# Mutating a minibinder against an HNH homing endonuclease

The target is an HNH homing endonuclease from Caudoviricetes.

Target sequence: MIEEWKDIKGYEGLYQVSNLGNVYSNITKKKLKARIKIHSYLGVVLYNNEVAKHYTIHRLVAEAFIPNPENKPQVNHIDEDKTNNMVPNLEWVTAKENANHGTRNKRMSHRIKAIDIATGEYNNYNSIRECGRKLNISSGNISKQLNRKIKHVGGYVFEYSK

Starting binder: MSEIEKIAKKRLKIRARLAKLLIEMAMDPNVSEEAKEFVKKLIDILDDLVADYFEIFGGDDNQ

Computed backbone of the complex, before any changes:
Amino acid sequence: MIEEWKDIKGYEGLYQVSNLGNVYSNITKKKLKARIKIHSYLGVVLYNNEVAKHYTIHRLVAEAFIPNPENKPQVNHIDEDKTNNMVPNLEWVTAKENANHGTRNKRMSHRIKAIDIATGEYNNYNSIRECGRKLNISSGNISKQLNRKIKHVGGYVFEYSK
Amino acid sequence: MSEIEKIAKKRLKIRARLAKLLIEMAMDPNVSEEAKEFVKKLIDILDDLVADYFEIFGGDDNQ
């Protein structure tokens, strides 16, 4: 997936967010480290004038890249990995829909393909968690590979599938 | 709001004012690149201090 950047609303010229879950600072000319883990969500602090505000990255990504015509209040991680803030893993939900996670038929399958780099053979899995369980690879490392932060893990590369 | 949270919020405001001054220096074309690099390090330290406030007192309903 090619990384795309958009201005963060209210922070135009100061900060941008990407479809891969990165936040860029035009102030320091580098990506912000997602070192704030408030209630297990990755977050950043953004500054405008004399105001500092905290934002969760998944909401910044969803607000920039995912239409919300029904004005749903929450953003859900489809694979339940709160560190995977790529657009395909995010969806707008109500609190009721969030409580029913995994049973909603409107949610895109976040199936993933695990490709053996030595053979080119692959298997599909219904979730990162299922994939990690069956291959004995941590879900966090699978998410890192899906984000292309590492070249491969456990002899596999991964892709989102329909 | 607790008295501890009120004190922490006052500290946050002071830190945000400092952040504004550092950001103005970092974006000022008349400031040397050496000074800007130092300022960017100060901004990184300030981020840690500001993050502590939100870790302790930040909301939990942004899912």

Every structure and binding outcome here is predicted by computation, and none has been measured.

## 1. Candidate I23M

The binder's I23, in helix 1, rests against target I27 and Y47. What would you expect I23M to do to binding strength, if anything?

It is predicted to strengthen it, and I23M becomes the running best. Methionine keeps both partners, while binder M27 reaches target I27 and binder K40 and D60 gain hydrogen bonds. The flexible side chain may let the helices settle better.

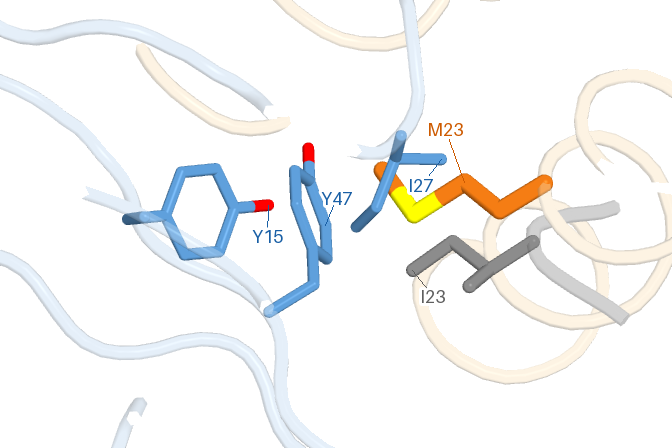
I23M beside target Y15, I27 and Y47, with the old side chain gray, the new one orange and target residues blue. The close-ups each come from a single predicted structure, whose polar contacts are dashed; some don't hold up in repeat predictions, and the text doesn't count them.

## 2. Candidate A16N/G59Y

A16 in helix 1 contacts target V51, and loop residue G59 grazes target H54. Might A16N/G59Y be expected to bind more poorly?

Yes, far poorer binding is expected. No reliable complex emerges. Either a polar group against valine or a bulky ring replacing flexible glycine could be responsible.

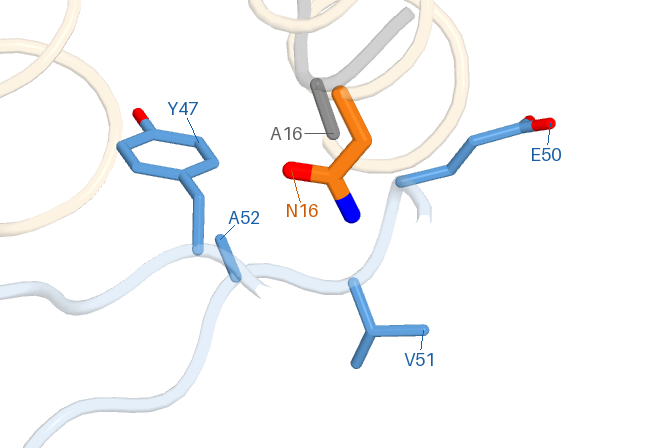
A16N with target Y47, E50, V51 and A52.

## 3. Candidate E55D

E55, in helix 2, only brushes target I36, K37 and I38. Will E55D let the modelled binder engage more strongly?

No, about as strongly, and it is not kept. Binder D55 and D52 both form salt bridges with target R35. That arginine already has acidic partners, so more may add little.

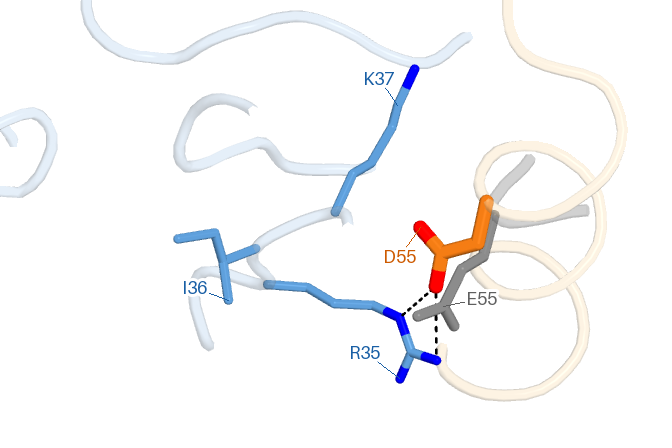
E55D with target R35, I36 and K37.

## 4. Candidate F54D

F54 in helix 2 lies against target V45, A52, K53 and H54. Is F54D predicted to be a poorer binder than the running best?

Yes, a far poorer one, with no dependable placement on the target. A small, charged aspartate probably cannot replace the ring's broad nonpolar contact.

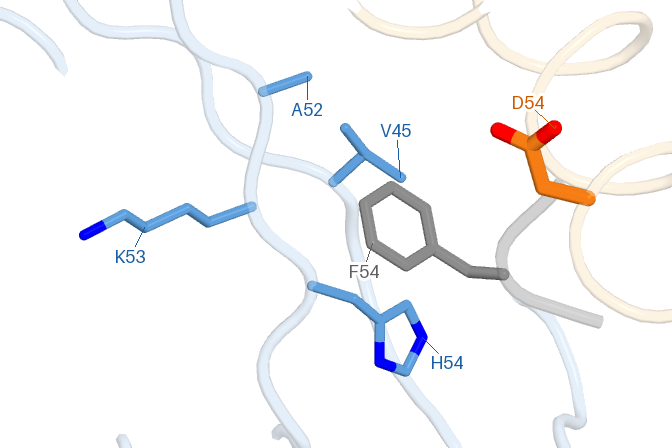
F54D laid onto the earlier design's pose, with target V45, A52, K53 and H54.

## 5. Candidate D47N

D47 in helix 2 makes a salt bridge with target R35 and a hydrogen bond with target Y47. How would you characterize the predicted outcome of D47N?

Binding improves, and D47N joins the running best. Asparagine keeps the hydrogen bond, while binder D52 and E55 pair with R35 instead. A neutral amide may suit this partly buried spot because it gives up its water more cheaply than a carboxylate.

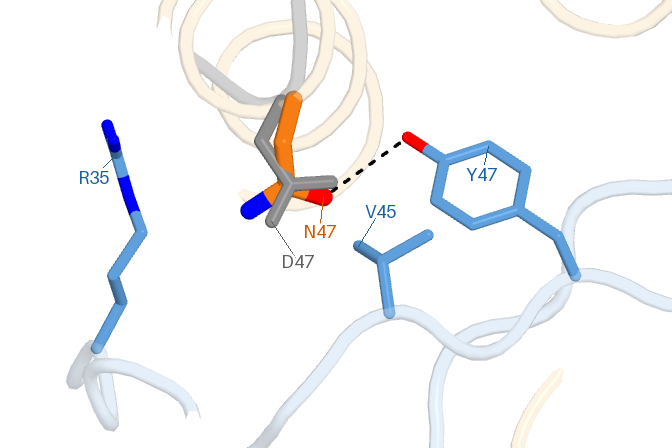
D47N with target R35, V45 and Y47.

## 6. Candidate L12N/D44S

L12 in helix 1 skims target A52, and D44 in helix 2 forms a salt bridge with target K30. Is the binder with L12N/D44S predicted to be weaker or stronger?

Much weaker, and its position becomes uncertain. Serine cannot supply the charge for K30, and asparagine may destabilize helix 1; the two effects cannot be separated.

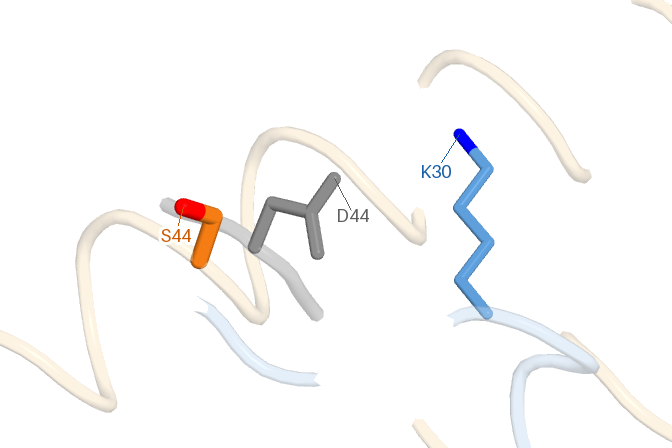
D44S with target K30.

## 7. Candidate M27F

M27, in helix 1, touches target I27. What would you expect M27F to do to binding strength?

It is predicted to weaken it greatly, leaving no trustworthy complex. The contacts do not explain this, though the rigid ring may fit badly in this particular binder, with M23 one turn away.

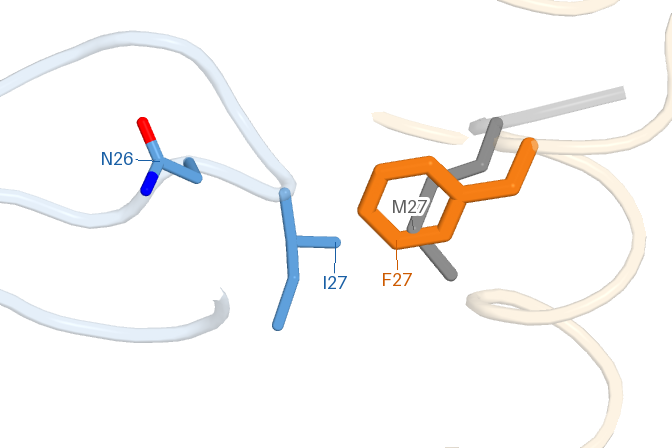
M27F with target N26 and I27.

## 8. Candidate V50A

V50 in helix 2 sits against target V45 and Y47. Might V50A be expected to bind more poorly?

No, predicted binding is similar, and the running best stands. Alanine retains only V45. The binder's L46 backbone gains a hydrogen bond to target Y47 as binder N47 loses one, so gains and losses may cancel.

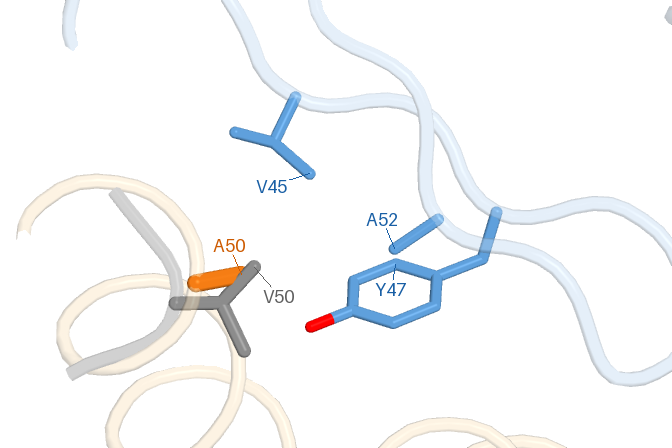
V50A with target V45, Y47 and A52.

## 9. Candidate K40Q/V50T

In helix 2, K40 leans on target T28 and hydrogen-bonds to its backbone, while V50 contacts target V45 and Y47. Will K40Q/V50T let the modelled binder engage more strongly?

No, far less strongly. Q40 shifts to target K30, T50 keeps only V45, and binder I43 and D44 lose their holds on target T28 and K30. Loosening this end of the helix could be the cause, as could a hydroxyl in a nonpolar spot.

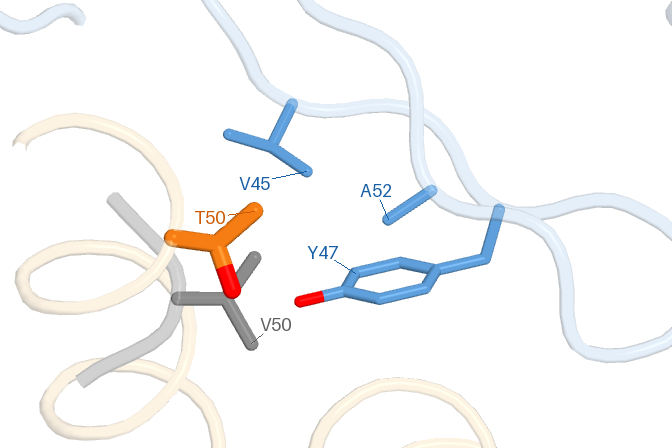
V50T with target V45, Y47 and A52.

## 10. Candidate A16I/K20R

In helix 1, A16 meets target V51 and K20 lies along target N49 and E50. Is A16I/K20R predicted to be a poorer binder than the running best?

Yes, a poorer one. R20 adds a salt bridge with E50, but I16 trades V51 for target E50 and A52, and binder R17 and V50 each lose a contact. The larger side chains may displace the helix.

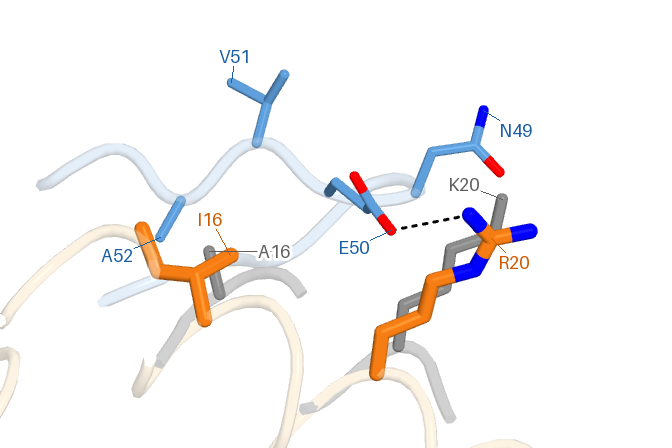
A16I/K20R with target N49, E50, V51 and A52.

## 11. Candidate D48K

D48 in helix 2 forms a salt bridge with target R35. How would you characterize the predicted outcome of D48K?

Binding is severely impaired. Lysine hardly reaches R35, and the charge reversal probably turns attraction into repulsion. A salt bridge gained between binder K20 and target E50 does not compensate.

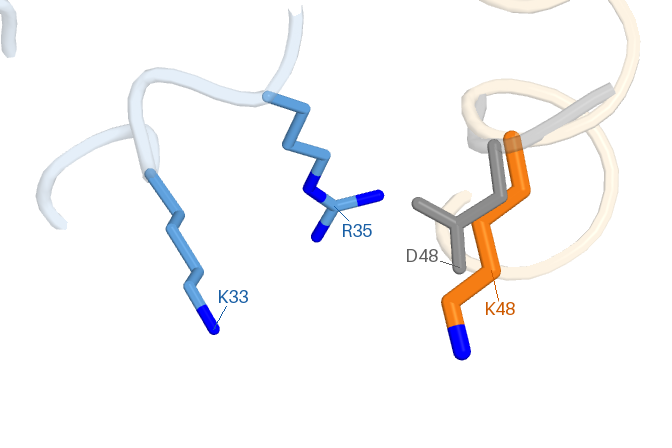
D48K with target K33 and R35.

## 12. Candidate A19G

A19 in helix 1 nestles against target Y47. Is the binder with A19G predicted to be weaker or stronger?

Far weaker, with no convincing bound arrangement. Glycine removes the methyl group facing the tyrosine and tends to destabilize helices; both may matter.

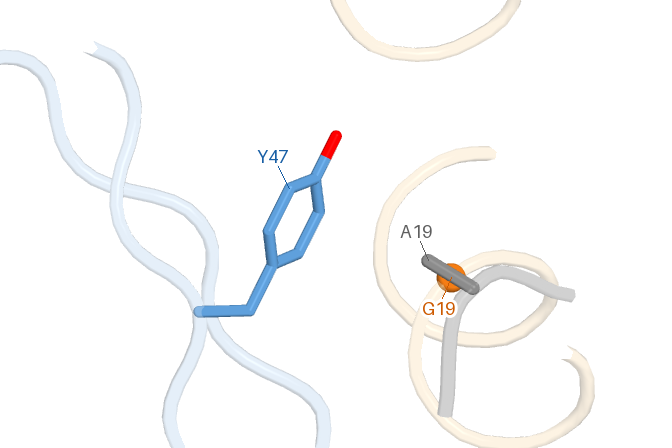
A19G with target Y47.

## 13. Candidate V50A/D61S

V50 in helix 2 contacts target V45 and Y47, and D61 in the tail loop touches target Y55. What would you expect V50A/D61S to do to binding strength?

It is predicted to strengthen it, and both mutations enter the running best. A50 keeps V45, while S61 contacts target K53 and Y55 and forms a backbone-to-backbone hydrogen bond with target H54. Since V50A alone changed little, serine likely drives the gain, perhaps by letting the tail lie along the target's strand.

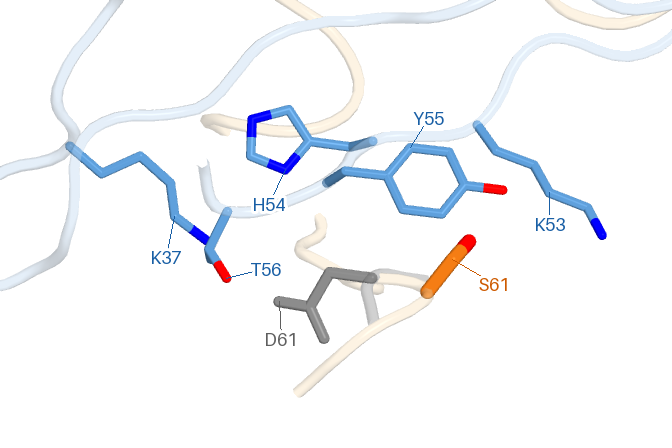
D61S with target K37, K53, H54, Y55 and T56.

## 14. Candidate L12Y/A26D

In helix 1, L12 and A26 make only glancing contact with target A52 and I27, respectively. Might L12Y/A26D be expected to bind more poorly?

Yes, much poorer binding is expected, and the complex cannot be placed reliably. Tyrosine may crowd the interface, or aspartate may sit badly beside nonpolar I27.

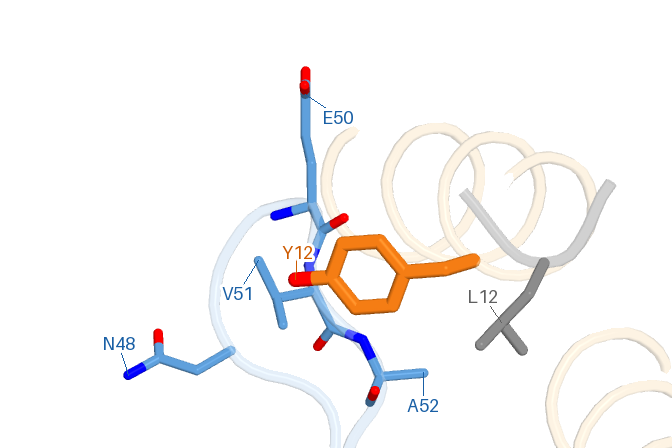
L12Y laid onto the earlier design's pose, with target N48, E50, V51 and A52.

## 15. Candidate E55R

E55 in helix 2 now forms a salt bridge with target R35 and touches target K37. Will E55R let the modelled binder engage more strongly?

No, less strongly. R55 finds no lasting partner, and binder D52 also loses its bridge to R35. With aspartate tolerated here earlier, this basic patch appears to prefer an acid.

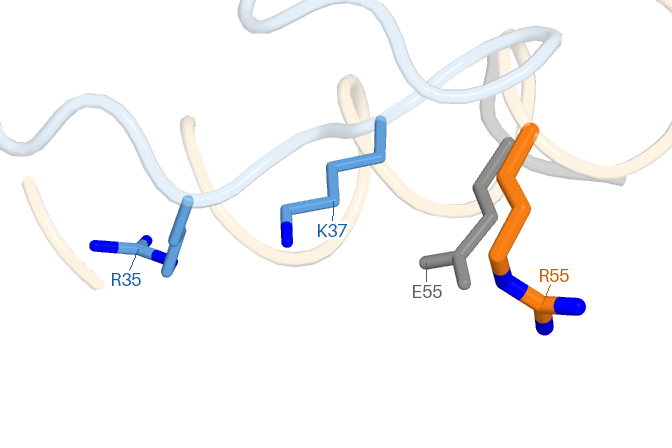
E55R with target R35 and K37.

## 16. Candidate M23I/M27F

In helix 1, M23 contacts target I27 and Y47, and M27 contacts target I27. Is M23I/M27F predicted to be a poorer binder than the running best?

No, it is predicted to be better, and it becomes the running best. I23 keeps both partners, F27 spreads across target L14, N26 and I27, and binder N47 gains a hydrogen bond to the target's V45 backbone.

M27F fared badly beside M23, so isoleucine may make room for the ring. However, V50A and D61S have also arrived since then and could contribute.

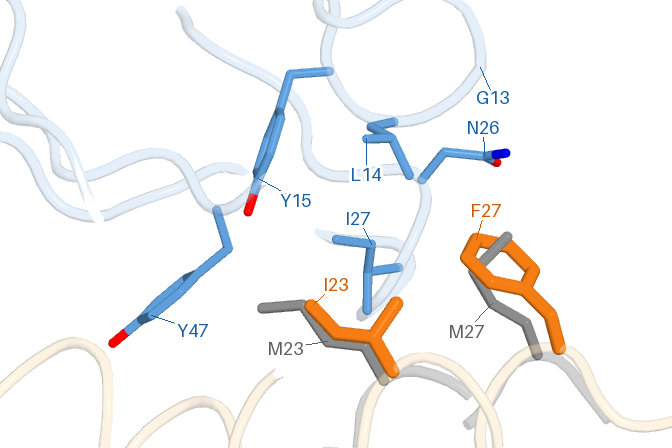
M23I/M27F with target G13, L14, Y15, N26, I27 and Y47.

## 17. Candidate F54E/D60T

F54 in helix 2 covers target V45, A52, K53 and H54, while D60 in the tail hydrogen-bonds to target H54 and touches target T56. How would you characterize the predicted outcome of F54E/D60T?

Binding is greatly impaired, with no credible docking position. Losing the ring is the likely cause, given F54D, although D60T may add to it.

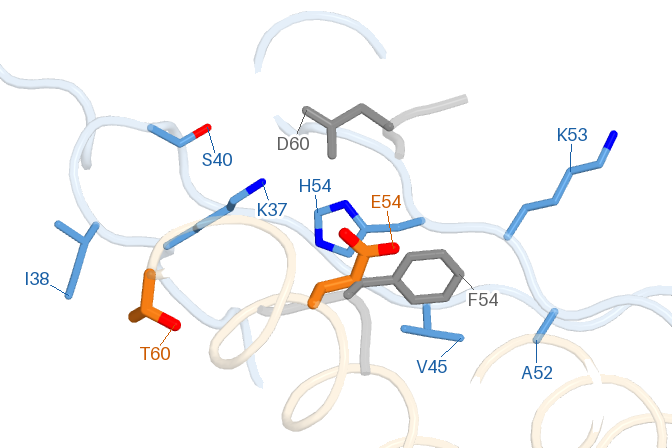
F54E/D60T laid onto the earlier design's pose, with target K37, I38, S40, V45, A52, K53 and H54.

## 18. Candidate N47D/S61D

N47 in helix 2 contacts target Y47 and hydrogen-bonds to the target's V45 backbone. S61 in the tail touches target K53 and Y55 and pairs with the H54 backbone. Is the binder with N47D/S61D predicted to be weaker or stronger?

Far weaker. D47 only grazes target L32 and Y47, D61 scarcely meets target T56, and binder D52 and E55 lose their bridges to target R35. Both hydrogen bonds to the backbone disappear, suggesting that neutral residues suit these sites, though neither reversal is isolated here.

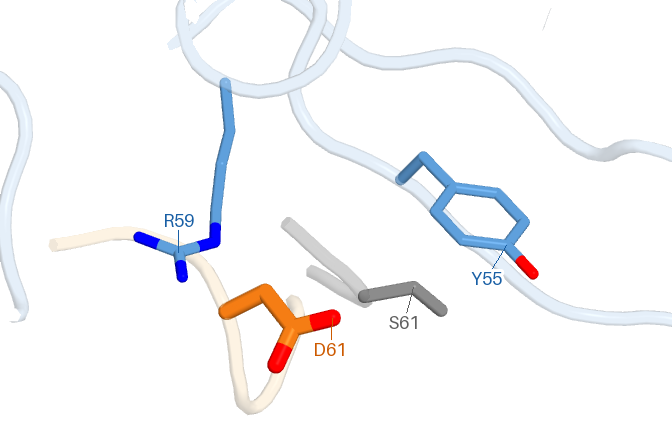
S61D with target Y55 and R59, the old binder laid onto the new pose.

## What this target wants from a binder

Candidate 16 is the best overall. It differs from the start by M27F/D47N/V50A/D61S and is predicted to bind far better, with a confidently modelled interface.

Final binder: MSEIEKIAKKRLKIRARLAKLLIEMAFDPNVSEEAKEFVKKLIDILNDLAADYFEIFGGDSNQ

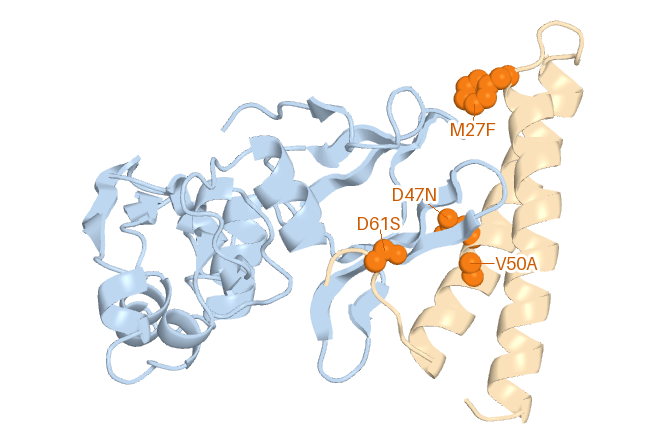
The whole final complex, with the target pale blue, the binder pale orange and side chains that differ from the start as orange spheres.

The predictions favor a nonpolar core: binder F54 over target V45, A52, K53 and H54, A19 against target Y47, and I23 with F27 around target I27. Position 50 accepts alanine or valine, and position 16 seems best left small.

Around that core, they favor acids at binder 48 and 55, alongside D52, facing target R35. Binder K40 and D44 hold target T28 and K30 and appear worth keeping, though each was changed only with another mutation. Neutral, polar N47 and S61 are preferred where the binder hydrogen-bonds to the target's backbone.

The predictions argue against positive charge near target R35, acids at binder 54, aspartate at 47 and 61, and glycine at 19. They also favor judging mutations in context, since F27 helps or harms depending on the rest of the binder.